# Shaping a minibinder for Armadillo repeat-containing protein 5

The binder covers a largely helical surface of Armadillo repeat-containing protein 5, where leucines and cysteines form a nonpolar patch bordered by charged side chains. All structures and outcomes here are computed predictions, unconfirmed by measurement.

Target sequence: MAAAAGGSCPAESLGYCLAQLRGGAEPALGRALLALRTRHIKQPGGIERFRARGGLGPLLGLLAGALRPRRTLDLALSILGNCCTEGGSRAQVRELGGIPSLGE

Starting binder, 70 residues: MSEDERLTKKALKIFKTLAENSEDPEAKRKLEETYRELKEKGDPKVALRLFADKEIQKHIIKVIERMNSQ

This is the structural model for those sequences.
């Protein structure tokens, strides 16, 4: 499918994921959170772009909901946790897993 | 580790970090209180109450924005 040919898959774009965070339902919401955690947040500057696009408000609103699947809550907490550590890690924006020993 | 235990540990780290970086004494107090209660009870529902507090949500956003603007 053409969606695989260069990362131009709208269903996994940052914009799509943010829309799902603001008003999506399962299973699309869970997929969007997975894409946020595994692709967008891990990219250099990813946390900054997520925050600048207004992602924190909807993320916190999602965490306030008690009826979410545990996997969805786990993904949301992981994303929030990454947002809380970005300012403390000088290598995180350059590394895939926050591997400081490789941060040359 | 159970899924509830994993969620609780993630929440504990988040609340500790936010409290340490809070400048507003009232918000800091609420975050520290929630951290202690969550650690004592090990129940993720403790965190839900704080996330639902709109004033705390605004504070959390401000703290994260400050942490990432440096």
């Amino acid at each position: 499918m053409a969606a695989a040919a260069g990362g131009s898959c709208p269903a996994e774009s940052l914009g799509y994921c943010l829309a799902q965070l603001r008003g999506g339902a399962e299973p699309a919401l869970g997929r969007a959170l997975l894409a946020l955690r595994t692709r967008h947040i891990k990219q250099p500057g990813g946390i900054e772009r997520f925050r600048a696009r207004g992602g924190l408000g909807p993320l916190l609103g999602l965490l306030a909901g008690a009826l979410r699947p545990r996997r969805t809550l786990d993904l949301a907490l992981s994303i929030l946790g990454n947002c809380c550590t970005e300012g403390g890690s000088r290598a995180q924006v350059r590394e895939l897993g926050g591997i400081p020993s490789l941060g040359e | 580790m159970s899924e509830d235990e994993r969620l609780t540990k993630k929440a504990l780290k988040i609340f500790k970090t936010l409290a340490e970086n809070s400048e507003d004494p009232e918000a800091k107090r609420k975050l520290e209180e929630t951290y202690r209660e969550l650690k004592e009870k090990g129940d993720p529902k403790v965190a839900l109450r704080l996330f639902a507090d709109k004033e705390i949500q605004k504070h959390i956003i401000k703290v994260i924005e400050r942490m990432n603007s440096q």

At the start, binder helix 1 runs along the target from R70 to C84. Helix 3 sits against the target's leucines, and helix 4 reaches target R51, L56, L60, C83 and C84. Each variant is made from the best design so far, called the current lead, and compared with it.

## 1. R49K

Problem: What happens when R49K exchanges one positive side chain for another in binder helix 3?

Solution: The variant scores far above the starting design and becomes the current lead. Neither side chain has a lasting contact with the target. Elsewhere, binder N68 replaces E65 in packing against target R51, and binder I64 leaves target C83. These shifts do not explain so large a gain.

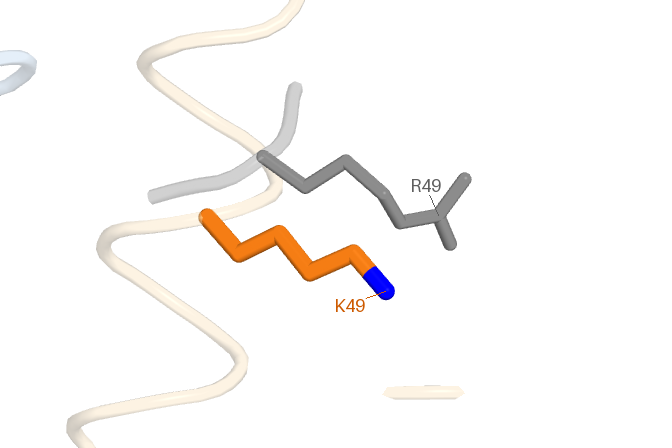
Binder change R49K, with the old side chain gray and the new one orange; target residues, blue in close-ups, are too distant to appear here. In every panel, a dashed line is a polar contact in that particular model; the text goes by what most predictions agree on, which may be fewer bonds.

## 2. L48N

Problem: How does L48N, a polar replacement for a leucine in helix 3, fare?

Solution: Predicted affinity is higher, and the change is kept. The leucine rested on target L73, whereas asparagine brushes target L63, A64, G65 and A66. An amide may suit this spot, where a helix gives way to a loop and backbone groups can be exposed.

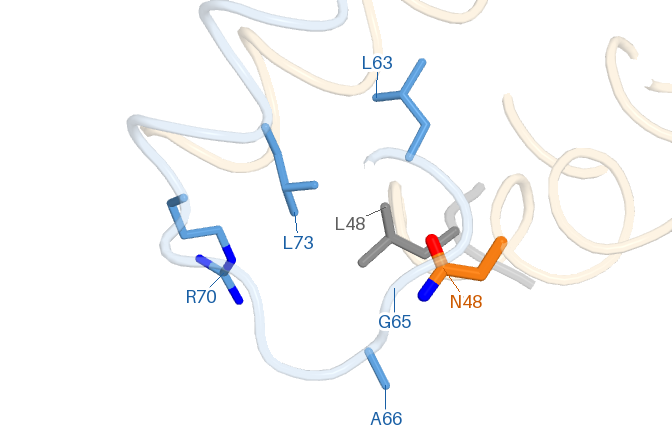
Binder change L48N beside target L63, G65, A66, R70 and L73.

## 3. N68D

Problem: What does a negative charge in helix 4, from N68D, do?

Solution: It underperforms in silico and is dropped. Aspartate still packs against target R51 and adds a salt bridge to it, but loses asparagine's hydrogen bond to the target C83 backbone and a backbone hydrogen bond with target R90. It also lies near the target's negative E48. Repulsion and lost bonds probably outweigh the new bridge.

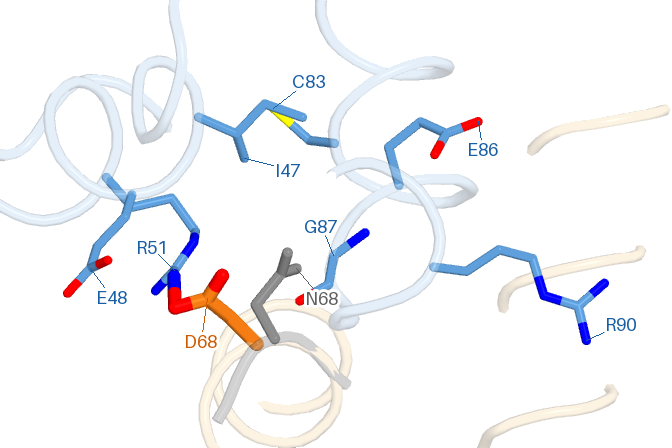
Binder change N68D with target E48, R51, C83 and R90.

## 4. T17I and E65D

Problem: How do T17I in helix 1 and E65D in helix 4 perform together?

Solution: The pair outperforms the current lead in silico, and both changes carry forward. Isoleucine settles against target C84, which threonine only grazed. Aspartate forms a salt bridge with target R51, which the longer glutamate hardly met. Either could account for the gain.

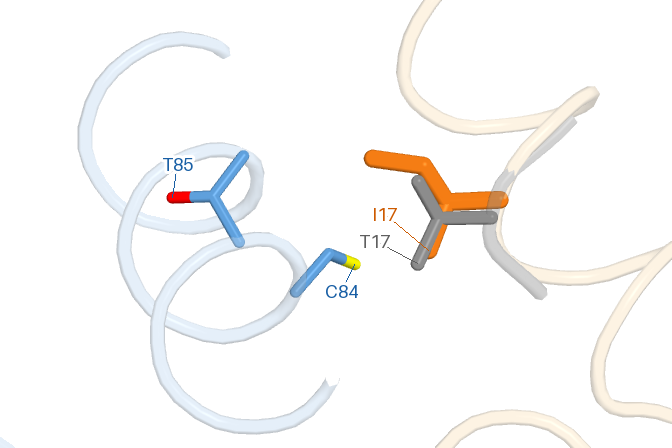
Binder change T17I near target C84 and T85.

## 5. L50A and N68H

Problem: What follows from combining L50A in helix 3 with N68H in helix 4?

Solution: This variant is superior by the score and becomes the current lead. Binder position 50 has no stable target contact before or after. Histidine, usually uncharged, preserves asparagine's packing against target R51 and its hydrogen bond to the target C83 backbone. Binder N48 gains a hydrogen bond to the target L63 backbone, while binder I17 eases off target C84. Neither change can be credited alone.

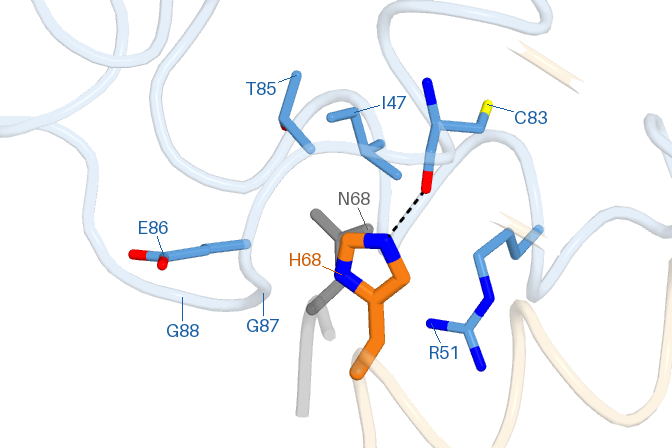
Binder change N68H among target I47, R51, C83 and T85.

## 6. F51K and D65Y

Problem: What is the effect of F51K in helix 3 together with D65Y in helix 4?

Solution: Predicted affinity is far lower, and neither change is kept. In the current lead, binder F51 nestles among target L60, L63, A64, L77 and L80, and binder D65 pairs with target R51. The variant cannot be placed reliably, so its contacts are unknown. Putting a charge among leucines and removing a salt bridge are both plausible costs.

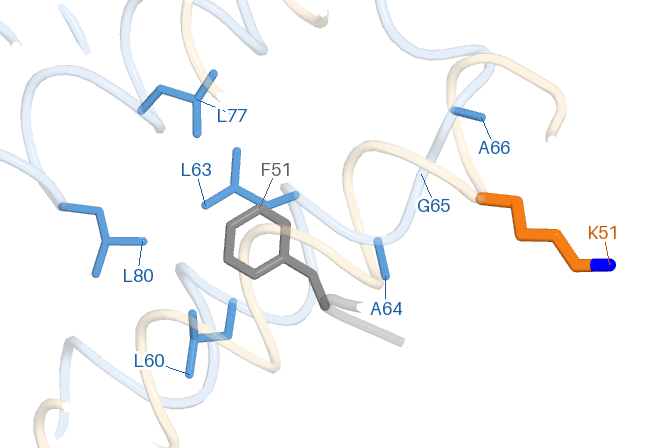
Binder change F51K, overlaid on the earlier design's pose, with target L60, L63, A64, L77 and L80.

## 7. I17T and N48L

Problem: What if I17T and N48L restore the starting residues at these binder positions?

Solution: The variant scores below the current lead and is set aside. Threonine, like isoleucine, only skims target C84. Leucine keeps contact with target A66 and adds L73, but its side chain cannot hydrogen-bond to the target L63 backbone. Binder F51 also loses target A64. Given variant 2, position 48 is the likelier cause.

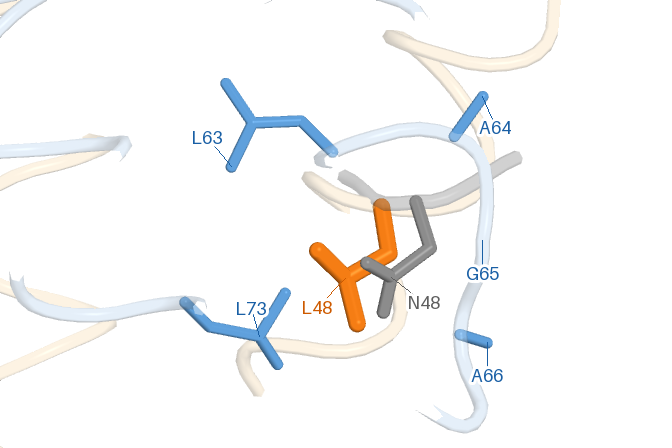
Binder change N48L against target L63, A64, G65, A66 and L73.

## 8. N48L and D65E

Problem: How does the binder respond when N48L is paired with D65E?

Solution: This pair is expected to hurt, so the current lead stands. Leucine trades asparagine's contacts with target L63 and A66 for packing against target L73, and binder F51 again loses target A64. Glutamate keeps the negative charge but not the salt bridge to target R51, suggesting that length matters there. Each change's share is unresolved.

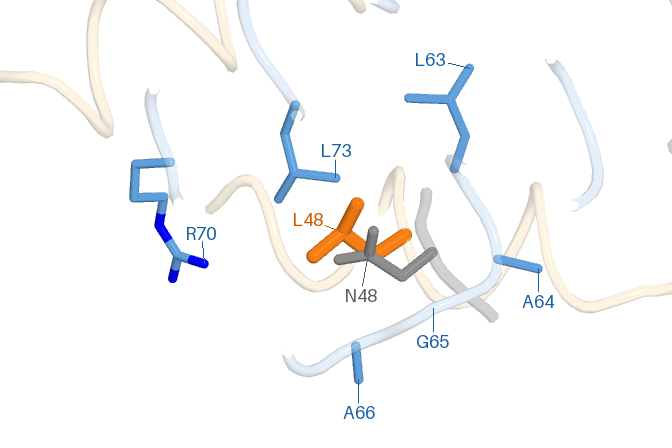
Binder change N48L with target L63, A66, R70 and L73.

## 9. A11L and F51Y

Problem: What comes of enlarging side chains in helices 1 and 3 through A11L and F51Y?

Solution: The result is far inferior by the score and is discarded. Leucine presses on target L77, which alanine scarcely reached. Tyrosine retains target L63 and A64 but loses L60, L77 and L80. Binder L7 and N48 also lose contacts, though binder I17 regains target C84. The hydroxyl may be unwelcome among leucines, or the added bulk at binder position 11 may crowd the interface.

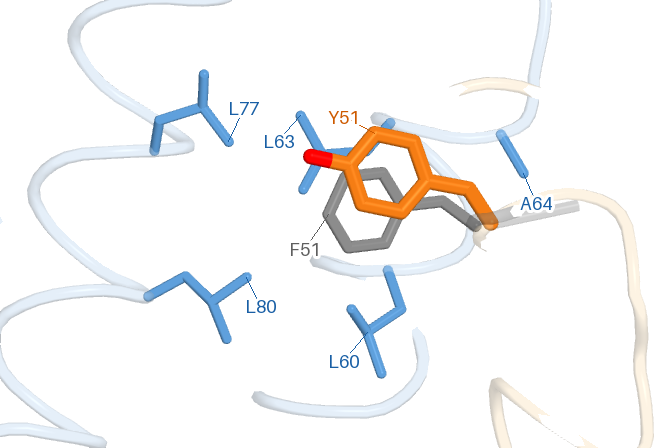
Binder change F51Y amid target L60, L63, A64, L77 and L80.

## 10. R6L and L18N

Problem: How does helix 1 take R6L and L18N together?

Solution: The variant underperforms in silico and is not kept. Binder position 6 only grazes target D74 either way, while asparagine gives up most of binder L18's contact with target C84. That loss may be the cost, even though binder I17 now meets C84 and binder N48 adds hydrogen bonds to the target backbone at A64 and G65.

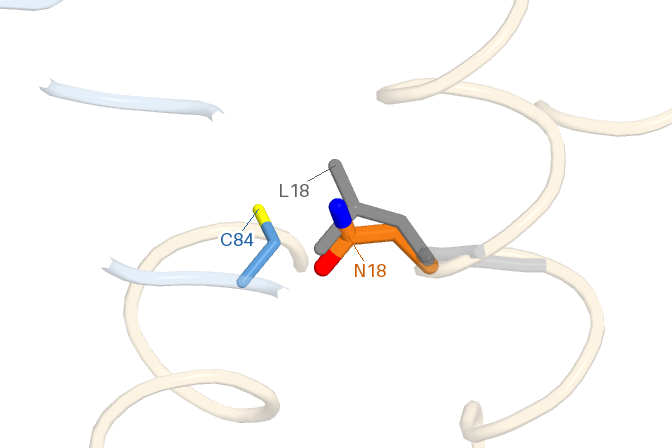
Binder change L18N next to target C84.

## 11. E3S

Problem: Does E3S, which removes a charge near the start of helix 1, make a difference?

Solution: Predicted affinity is about the same, and the current lead stays. Serine lies against target R70 as glutamate did. The glutamate had no salt bridge there, which may be why its charge seems dispensable.

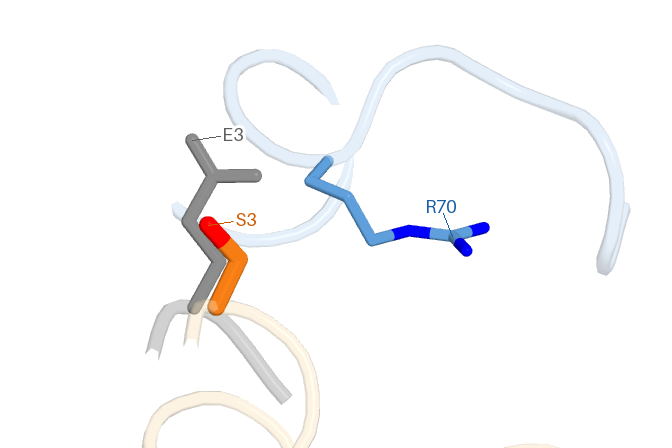
Binder change E3S beside target R70.

## 12. I61P

Problem: What does I61P do in helix 4?

Solution: It scores below the current lead and is dropped. Isoleucine contacts target L56 and L60, whereas proline holds only L60, and binder Q57 slips off that leucine. Proline lacks the backbone amide hydrogen that helices rely on, so local distortion may add to the lost packing.

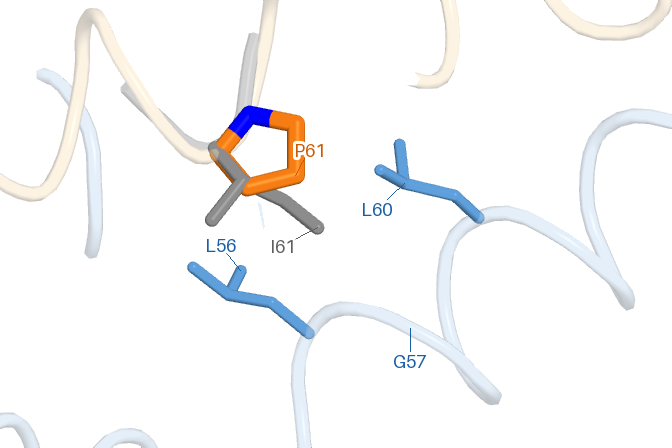
Binder change I61P with target L56, G57 and L60.

## 13. K45P

Problem: How does K45P in helix 3 turn out?

Solution: The change is expected to hurt and is not adopted. Lysine has only a glancing contact with target A66, and proline has no lasting one. So small a loss explains little, though proline may disturb the helix carrying binder N48 and F51.

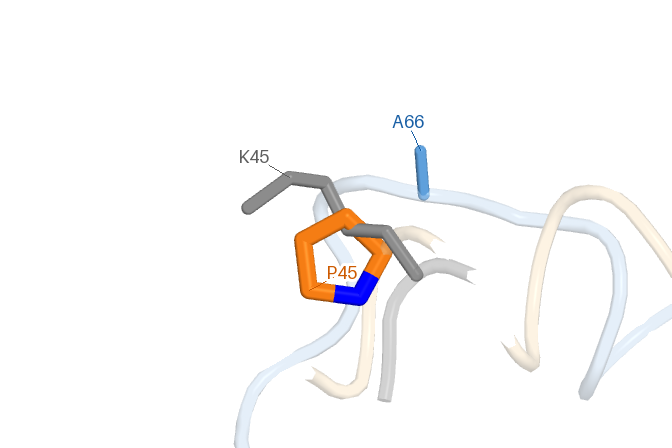
Binder change K45P near target A66.

## 14. E3M and I60V

Problem: Where do E3M in helix 1 and I60V in helix 4 leave the design?

Solution: It scores roughly level with the current lead, which is retained. Methionine keeps target R70 and adds D74, while valine, like isoleucine, rests on target L60. Binder R6 and I17 gain packing against target D74 and C84 respectively, but binder F51 loses target L77. These effects may cancel, or each may be minor.

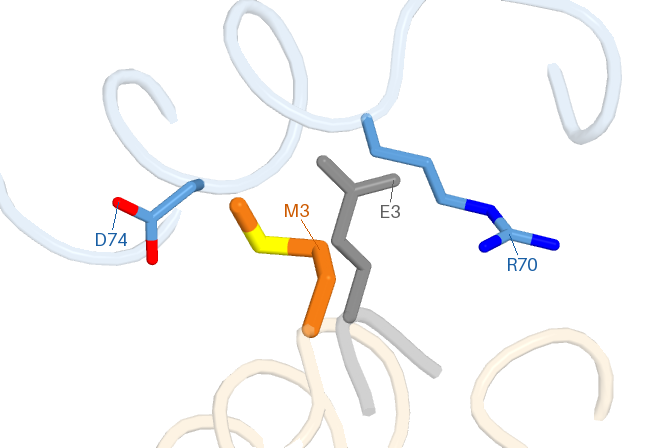
Binder change E3M alongside target R70 and D74.

## 15. A11E

Problem: What happens when A11E gives helix 1 a longer, acidic side chain?

Solution: Predicted affinity is lower, so alanine stays. Glutamate packs against target L77, which alanine only brushed. A leucine offers a carboxylate no partner, so shielding that charge from water probably costs more than the contact returns.

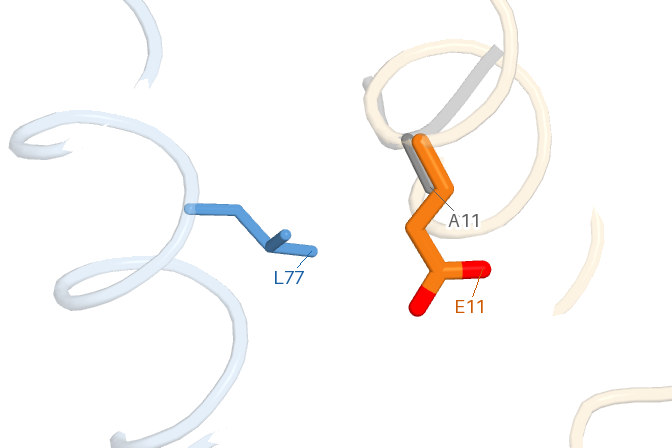
Binder change A11E beside target L77.

## 16. L18K and Q57V

Problem: How does L18K in helix 1 combine with Q57V in helix 4?

Solution: The variant scores far below the current lead and is discarded. Previously, binder L18 lay against target C84 and binder Q57 against target L60. No dependable bound arrangement emerges afterward, so contacts cannot explain the drop. Lysine's charge beside C84 is a suspect, but valine, a poor helix former, may contribute.

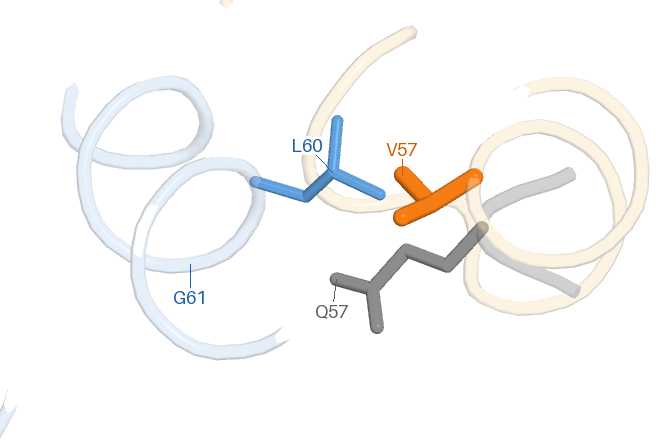
Binder change Q57V, overlaid on the earlier design's pose, with target L60 and G61.

## 17. L18F

Problem: What does an aromatic ring in helix 1, from L18F, bring?

Solution: The variant is inferior by the score, and leucine stays. Phenylalanine keeps target C84 and adds L80, and binder H68 picks up target E86. However, binder L7 loses target L77 and binder I64 loses target C84. The ring seems to gain its contact at the expense of the wider fit.

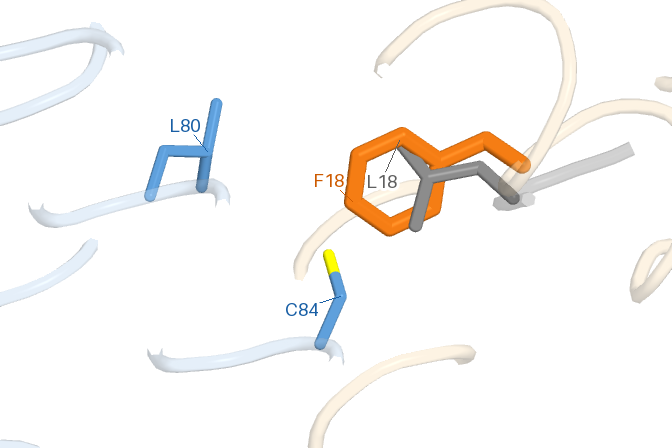
Binder change L18F with target L80 and C84.

## 18. I60W and M67D

Problem: What results from making both I60W and M67D in helix 4?

Solution: The pair underperforms by a wide margin in silico and is not kept. Tryptophan retains target L60 and reaches L80, but aspartate abandons methionine's contact with target C84. Among other shifts, binder Q57 loses target L60 and binder I61 loses target L56. Tryptophan's bulk, aspartate's charge or both may unseat the helix.

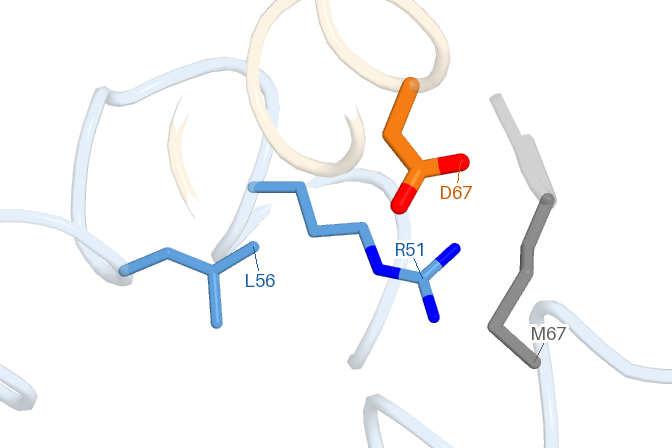
Binder change M67D, with the old binder overlaid on the new pose, near target R51 and L56.

## What the target wants

The best design overall is variant 5, which scores far above the start and carries T17I, L48N, R49K, L50A, E65D and N68H.

Final sequence: MSEDERLTKKALKIFKILAENSEDPEAKRKLEETYRELKEKGDPKVANKAFADKEIQKHIIKVIDRMHSQ

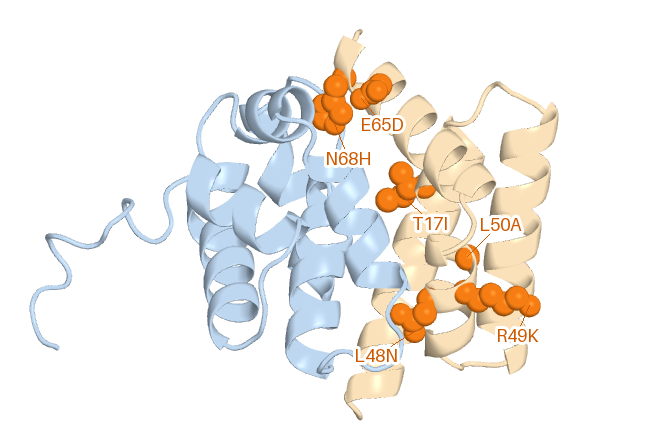
The whole final complex, with the target pale blue, the binder pale orange and side chains that differ from the start as orange spheres.

The predictions favor a closely fitted nonpolar center. Binder F51 sits among the target's leucines, supported by binder L7, I14, I60 and I61, while binder L18, I64 and M67 cover target C84. Of the residues tried, the favored designs have alanine at binder position 11, leucine at 18 and phenylalanine at 51.

At the rim, they favor polar groups with a specific partner: binder N48 with the target L63 backbone, binder D65 with target R51, and histidine or asparagine at binder position 68 with the target C83 backbone. Binder D4 and K10 form salt bridges with target R70 and D74, although no variant tests them. Binder position 3 appears tolerant, and lysine is favored over arginine at 49 for reasons the contacts do not reveal.

The predictions argue against charges facing the nonpolar patch, an acid near target E48, prolines in the contacting helices, and extra bulk that gains a local contact while loosening others.